The target was a GntR family transcriptional regulator from Bacillales.

Target sequence: MVKSKVLDNPLPIQIAELLLYRIFSGELVQGQRLKESEIAQELQVSHAPVREAFYILQKDNILERLPRRGVTVRTISDEELNDYIEILVVLLRKAVKDCEDKWNADVHDEFERRVKILQIYHDKMQILNYITSAEDLLRLFFEASKNTASVRFYSQIAMITKVAAQTKWTPNKINQYHQSLRKFIKSIEELNFELAIEEITETTFSSFLPS

Starting minibinder sequence: MSELKRKANRFKAFLREKGLKNVEVASYVIDMAVEEYDVLGGSFEEFADDYLEAAEKNGDSDGLRLAREFLEELR

Computed backbone of the complex, before any changes:
């Protein structure tokens, strides 16, 4: 049964997700200034929910307020991206490890569902949807680990690494990433969590290396 | 275009025609949700049931009313 969580979110969060998608899709570029009044006019909403959406995205390190420039889409360097990848690896290794004794039939069914969606978007080569489905697959391990802090930190990092993937990934890179991710998936299907940890480590470290 | 996406486009056009408050955000939300249903072979009716449930949960009385009106016209 498909159930979209976006339908349940209040207006400011929906606006934040809309803006995040515009950033993710490249419609809003890094360094671009966002004006509350222009967004409110375009979306035909009052200023308050837009201001709230801006605060949400600033706290998630997606937007930043700069003196004299106002609110802008934050720019990420390759060096900073590498720093995020290093921490992401640590978090992924822990999440996968913690899932081993919590992996039940319900979690396995959800894993299979997310793998199916990932494969569909890979087959269609729908780049933005593929990146989102890959993030969603990895998120399962944080959710199943039952560690609320790790889910929160992963979510913050994933927002940044998804934008980087959209910006940098070619179809060839997506195919290479998918091949590596399939090794991780196979390890989980075989319930070999020790191997899965090493496979996701490799996949994540190589995700932004040259093809 | 799938039948699901054709019905979703008609729904968005209906909401815009009726002057739904925040319709541009609502249209975006509909597109995001519909994409998930479409990839798994879901129906517009399944999407619409979830839309109605969410509108009721969030206290969106206008969205709820207009969605019900659209579904009546669709029949």
């Amino acid at each position: 049964m498909v159930k979209s969580k976006v339908l349940d979110n209040p207006l400011p969060i929906q606006i934040a997700e809309l803006l995040l998608y515009r950033i993710f899709s490249g419609e809003l570029v890094q360094g671009q200034r966002l004006k509350e009044s222009e967004i409110a006019q375009e979306l035909q909403v009052s200023h308050a929910p837009v201001r709230e959406a801006f605060y949400i995205l600033q706290k998630d390190n997606i937007l930043e307020r700069l003196p004299r420039r106002g609110v802008t889409v934050r720019t990420i360097s390759d060096e900073e991206l590498n720093d995020y990848i290093e921490i992401l690896v640590v978090l992924l290794r822990k999440a996968v490890k913690d899932c081993e004794d919590k992996w039940n039939a319900d979690v396995h069914d959800e894993f299979e569902r997310r793998v199916k969606i990932l494969q569909i978007y890979h087959d269609k080569m729908q780049i933005l949807n593929y990146i989102t489905s890959a993030e969603d697959l990895l998120r399962l391990f944080f959710e199943a680990s039952k560690n609320t802090a790790s889910v929160r930190f992963y979510s913050q990092i994933a927002m940044i690494t998804k934008v980087a993937a959209q910006t940098k990934w070619t179809p060839n890179k997506i195919n290479q990433y998918h091949q590596s991710l399939r090794k991780f998936i196979k390890s989980i299907e075989e319930l070999n969590f020790e191997l899965a940890i090493e496979e996701i480590t490799e996949t994540t470290f190589s995700s932004f290396l040259p093809s | 275009m799938s039948e699901l996406k054709r019905k979703a486009n008609r729904f968005k056009a209906f909401l815009r025609e009726k002057g739904l408050k925040n319709v541009e955000v609502a249209s975006y939300v509909i597109d995001m949700a519909v994409e998930e249903y479409d990839v798994l072979g879901g129906s517009f009716e399944e999407f619409a049931d979830d839309y109605l449930e969410a509108a009721e949960k969030n206290g969106d009385s206008d969205g709820l009313r207009l969605a019900r009106e659209f579904l009546e016209e669709l029949r």

All structures and binding effects here were computed, not measured, so read them as predictions.

## Variant 1: E24N

Binder E24, in helix 2, rested against target L43. With asparagine there, the design was predicted to bind about as well as before, and the starting design remained the parent sequence. N24 kept that contact and added a hydrogen bond to the backbone of target E42, which brought no evident benefit.

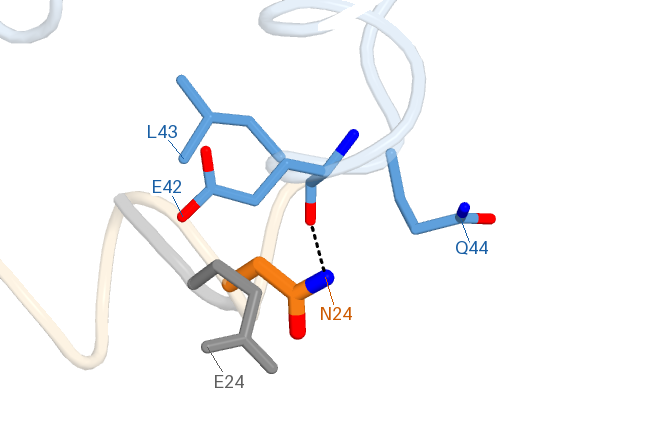
E24N beside target E42, L43 and Q44, with the old side chain gray, the new one orange and target residues blue. Throughout, dashed lines are the polar contacts of just the one model drawn; some don't hold up in repeat predictions, and the text doesn't count them.

## Variant 2: V29I/Y51A/A54D/N58Q

Binder V29 sat against target V6, L7 and Q14. From binder helix 3, Y51 grazed target L7, A54 leaned on it, and N58 hydrogen-bonded to the backbone of target L7 and D8. The variant was a far poorer predicted binder and was dropped. It could not be placed reliably on the target. A charged aspartate beside nonpolar target L7 may have been costly, but no edit was isolated.

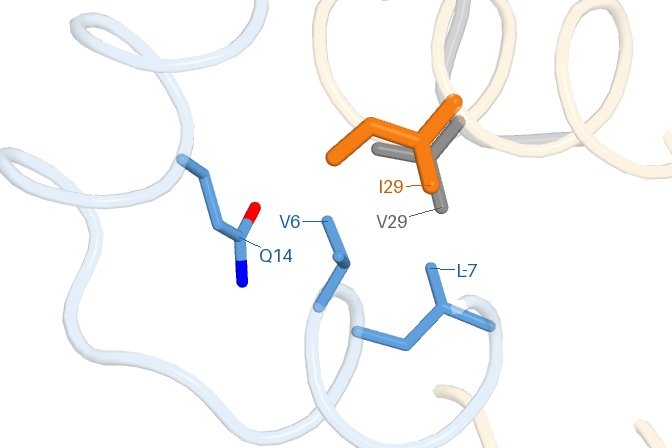
V29I with target V6, L7 and Q14.

## Variant 3: N22V/Y37V/V39M/N58E

Binder loop residue N22 touched target L11 and V45, and binder V39 touched target I120 and Y121. Binder Y37 and N58 hydrogen-bonded to the target backbone, the former at V2 and the latter at L7 and D8. Together the edits were predicted to be very harmful and were discarded. No dependable binding geometry emerged, though losing those backbone bonds is a plausible cause.

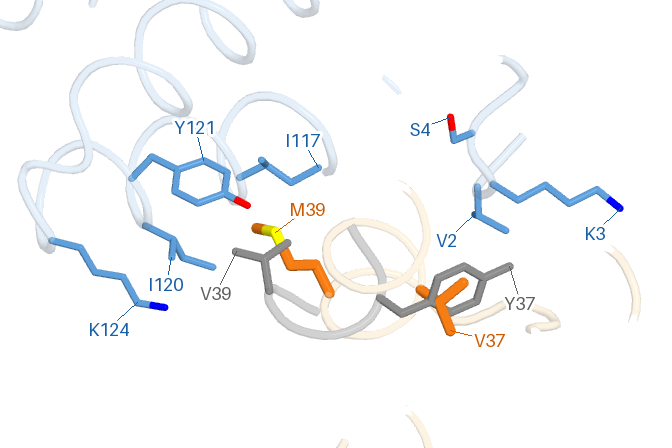
V39M and Y37V near target V2, S4, I120 and Y121.

## Variant 4: A33L

The small binder residue A33, in helix 2, lay against target L7. The leucine variant was expected to be a weaker binder and was not kept. L33 still met target L7 and binder Y51 joined it, but binder F47 lost that residue and binder V25 lost target I15. The extra bulk probably disturbed a close fit.

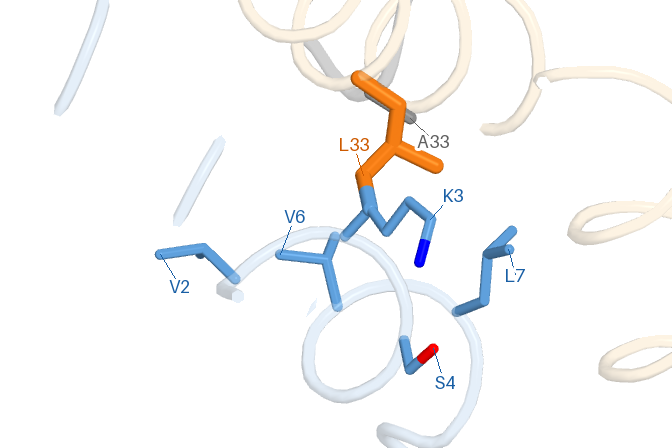
A33L among target V2, K3, S4, V6 and L7.

## Variant 5: Y28F

The ring of binder Y28, in helix 2, lay across target E17, L18 and Y21, and the residue hydrogen-bonded to the backbone of target E17. Removing its hydroxyl gave a far better predicted binder, which became the parent sequence. F28 retained the ring contacts without the hydrogen bond, while binder N22 lost touch with target L11. Burying the hydroxyl may have cost more in lost contact with water than its bond repaid.

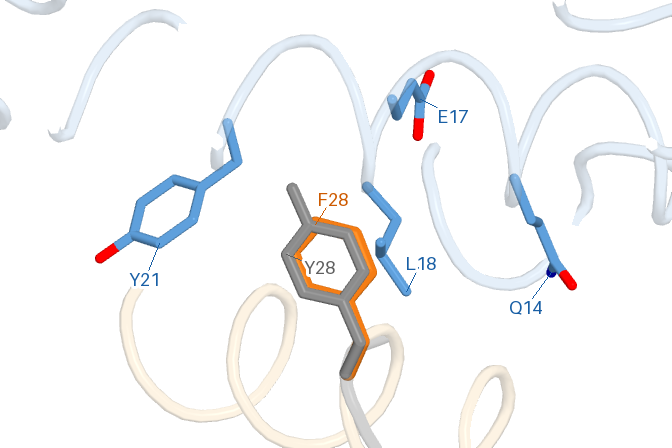
Y28F with target Q14, E17, L18 and Y21.

## Variant 6: M32R

In the new parent sequence, binder M32 of helix 2 contacted target Y21. Arginine was predicted to be harmless but no help, so it was not adopted. R32 touched target V6 and Y21 and hydrogen-bonded to the latter. The cost of partly burying a charge may have offset these additions.

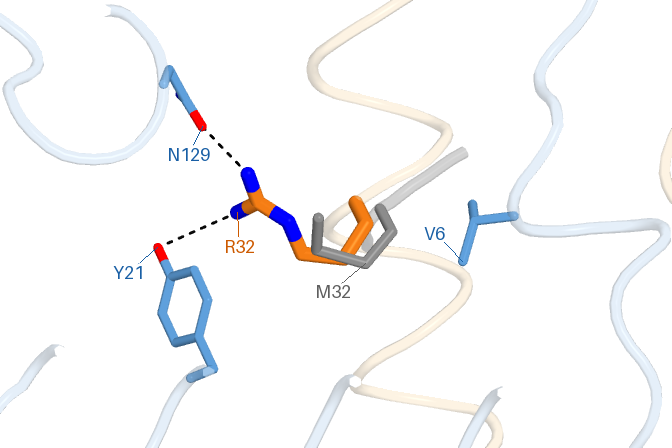
M32R near target V6, Y21 and N129.

## Variant 7: N22E/L40F/F47Y/E53S

Binder N22 touched target V45, binder L40 met target V2 and I117, and binder F47 rested on target L7. Binder E53 formed a salt bridge with target K3. This variant was predicted to bind far worse, and the parent sequence stayed.

E22 kept its contact and F40 additionally reached target R113, but Y47 only brushed target L7 and S53 left the interface. Binder V25 also lost target L11 and I15, and binder V39 lost target I120. The missing salt bridge and looser nonpolar packing could both have contributed.

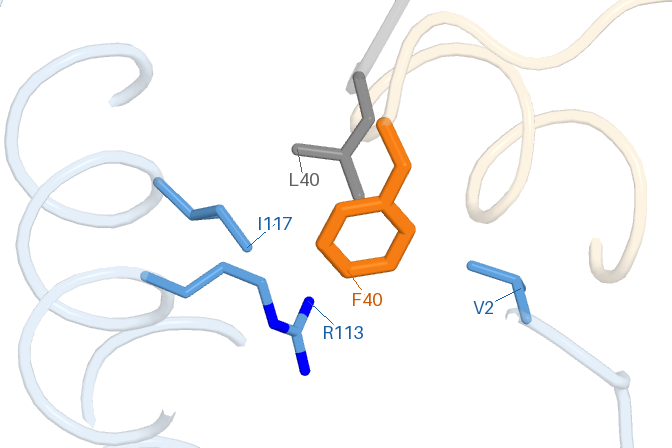
L40F with target V2, R113 and I117.

## Variant 8: L40Q

Binder L40, in helix 2, made nonpolar contact with target V2 and I117. Glutamine was predicted to be helpful and was carried forward. Q40 preserved those contacts and hydrogen-bonded to target R113. Its amide probably suited this partly polar spot better than a purely hydrocarbon side chain.

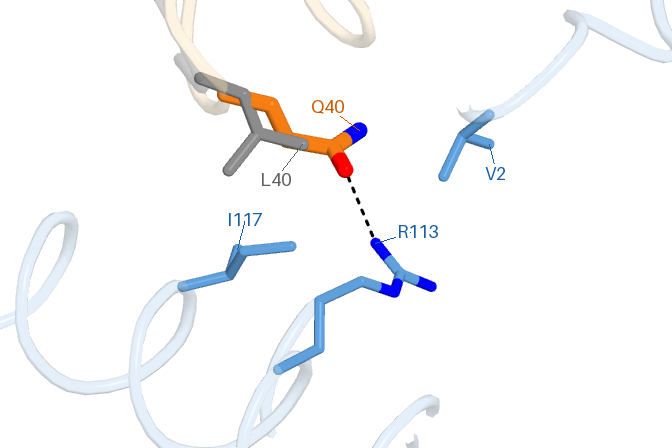
L40Q beside target V2, R113 and I117.

## Variant 9: M32Q/D49R/A54G/A55L

Binder M32 touched target Y21 and binder A54 touched target L7, while D49 and A55 of binder helix 3 had no lasting contact. The combination was expected to be a stronger binder and became the parent sequence.

Q32 only skimmed target V6 and Y21, G54 only skimmed target L7 and D8, and R49 and L55 stayed off the target. However, binder Y37 now lay against target S4 and bonded to its backbone, and binder Q40 traded its bond with target R113 for one to the backbone of target V2. Binder N22 and V25 lost target V45 and Q14, respectively. The binder may have settled more favorably against the target's N-terminal residues, but no single edit could be credited.

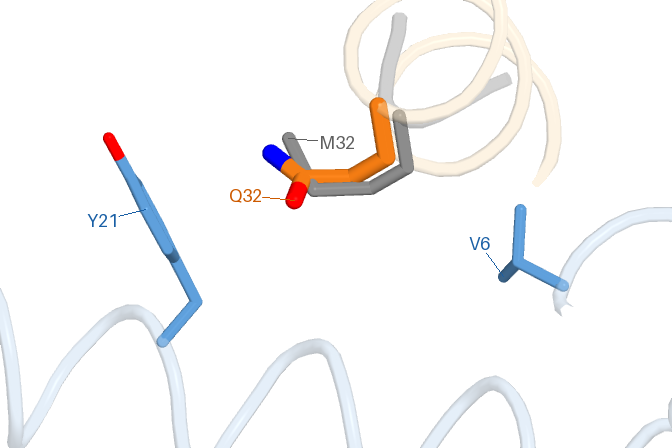
M32Q with target V6 and Y21.

## Variant 10: E36Q

Binder E36, in helix 2, touched and hydrogen-bonded to target S4. Predicted binding was essentially unchanged by the edit, which was not kept. Q36 made the same contacts, suggesting that the charge was dispensable. Hydrogen bonds also appeared from binder Q40 to target R113 and from binder N58 to the backbone of target D8, without evident gain.

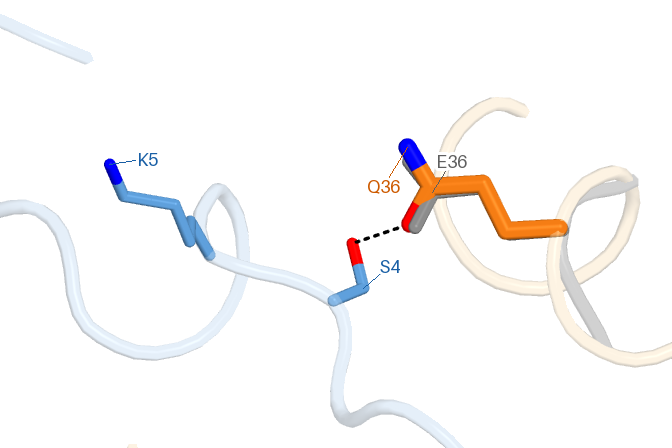
E36Q beside target S4 and K5.

## Variant 11: K57L

Binder K57, in helix 3, lay against target D8 in a salt bridge, but was also near the positive charge of target K3. The leucine variant was a comparable predicted binder, and the parent sequence stood. L57 still touched target D8, while several contacts shifted elsewhere. Giving up an attraction and relieving a repulsion may have roughly cancelled.

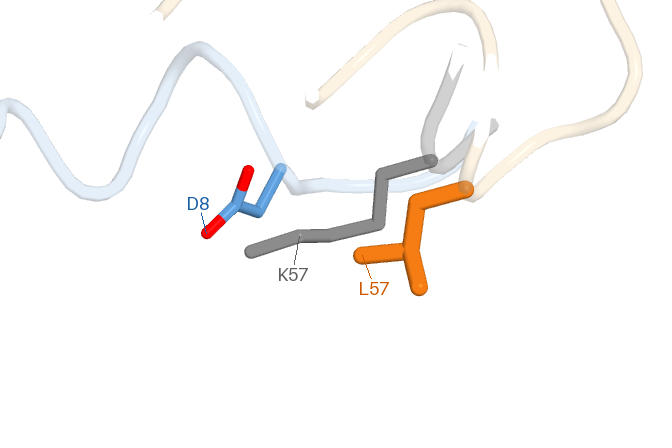
K57L next to target D8.

## Variant 12: Q40L

Binder Q40 now touched target M1 and hydrogen-bonded to the backbone of target V2. Restoring leucine was predicted to be harmful, so glutamine stayed. L40 contacted target M1, R113 and I117, but its side chain could not hydrogen-bond. As in variant 8, the polar group appeared to be worth more than nonpolar contact alone.

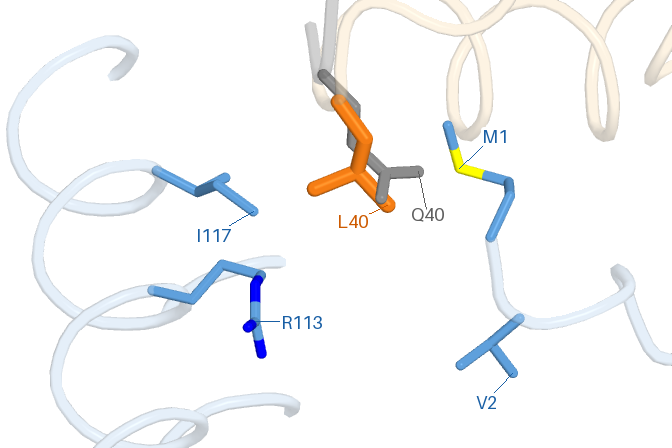
Q40L among target M1, V2, R113 and I117.

## Variant 13: L20Q/D38E/Q40L/K57R

Binder loop residue L20 grazed target Q44, and binder D38 made no consistent contact. Binder Q40 engaged target M1 and V2, and binder K57 paired with target D8. The result was a poorer predicted binder and was set aside.

Q20 and E38 behaved like their predecessors, and R57 kept the salt bridge. L40 touched target V2 without a hydrogen bond, and binder Y37 lost its hold on target M1 and S4. Since Q40L alone was predicted to weaken binding, it may have accounted for the decline.

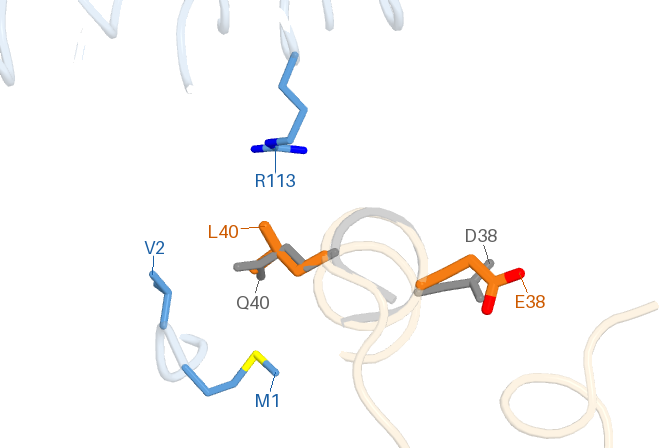
Q40L and D38E near target M1, V2 and R113, with the old binder laid onto the new pose.

## Variant 14: Y37V

Binder Y37, in helix 2, lay against target M1 and S4 and hydrogen-bonded to the latter's backbone. With valine, the design was expected to be a much weaker binder, and the edit was dropped. V37 had no persistent contact, binder Q40 lost its bond to target V2, and binder F47 came away from target L7. New contacts elsewhere did not compensate. Valine, short and lacking a hydroxyl, probably could not hold the target's N-terminal loop.

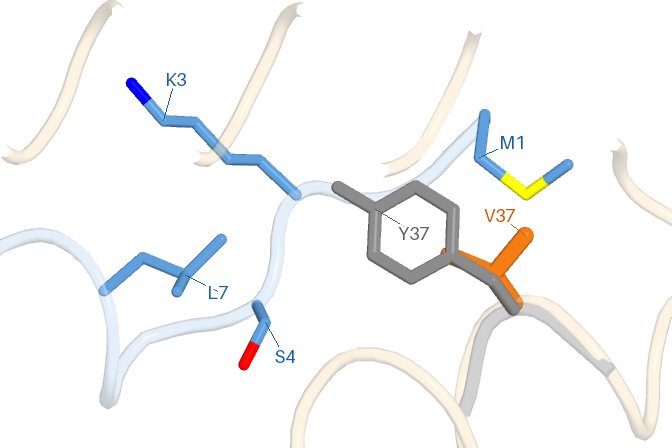
Y37V with target M1, K3, S4 and L7.

## Variant 15: F28I

Binder F28 spanned target E17, L18 and Y21. The isoleucine variant was predicted to bind far worse and was not retained. I28 reached only target L18, and binder E35 lost both its contact and its hydrogen bond with target Y121. Being nonpolar was apparently not enough, and this patch seemed to need the reach and flat face of a ring.

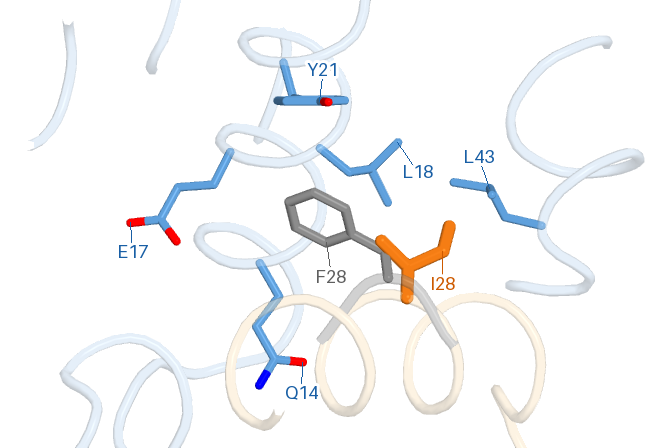
F28I among target Q14, E17, L18, Y21 and L43.

## Variant 16: F28Y/E35N/Y37W/G54F

Binder F28 covered target E17, L18 and Y21, and binder E35 bonded to target Y121. Binder Y37 held target M1 and S4, while binder G54 lightly brushed target L7 and D8. The edits produced a much poorer predicted binder, leaving the parent sequence in place. Its position on the target was too uncertain for contacts to explain the result. F28Y reversed an earlier large gain and likely contributed, though the other edits may have as well.

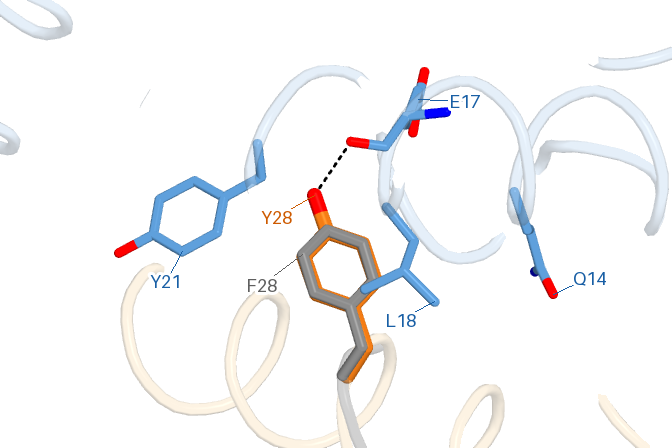
F28Y beside target Q14, E17, L18 and Y21.

## The resulting design

The best design carried Y28F/M32Q/L40Q/D49R/A54G/A55L and was predicted to bind far better than the starting design, with a confidently modeled interface.

Final sequence: MSELKRKANRFKAFLREKGLKNVEVASFVIDQAVEEYDVQGGSFEEFARDYLEGLEKNGDSDGLRLAREFLEELR

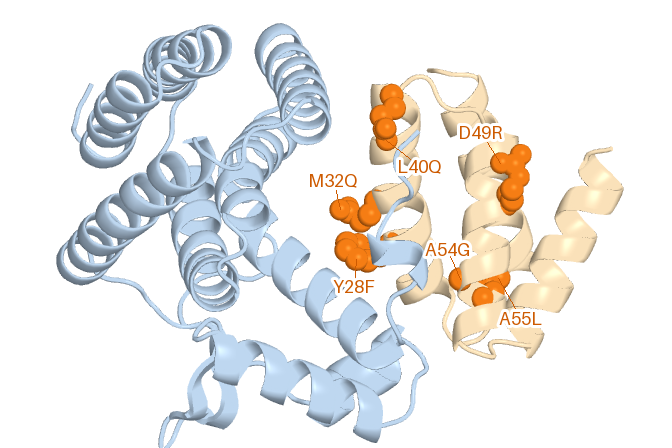
The whole final complex, with the target pale blue, the binder pale orange and side chains that differ from the start as orange spheres.

## What the predictions favored

Binder helix 2 carried most of the modeled interface. The clearest preferences were for phenylalanine at 28, against target E17, L18 and Y21, and for tyrosine at 37 and glutamine at 40, which combined packing with hydrogen bonds to the target's N-terminal backbone. Binder V25, V29 and V39 supplied nonpolar contacts, and binder E35 bonded to target Y121, though none was edited alone. Around target L7, the predictions favored alanine over leucine at binder position 33, alongside F47 and Y51 of helix 3.

Binder positions 32, 36 and 57 tolerated the single edits tried, and extra hydrogen bonds did not reliably improve predicted binding. The predictions argued against a hydroxyl or a branched aliphatic side chain at 28, added bulk at 33, a short nonpolar residue at 37 and leucine at 40. Combined edits gave weaker grounds for avoiding charge or bulk at 54 and for keeping the salt bridge between binder E53 and target K3.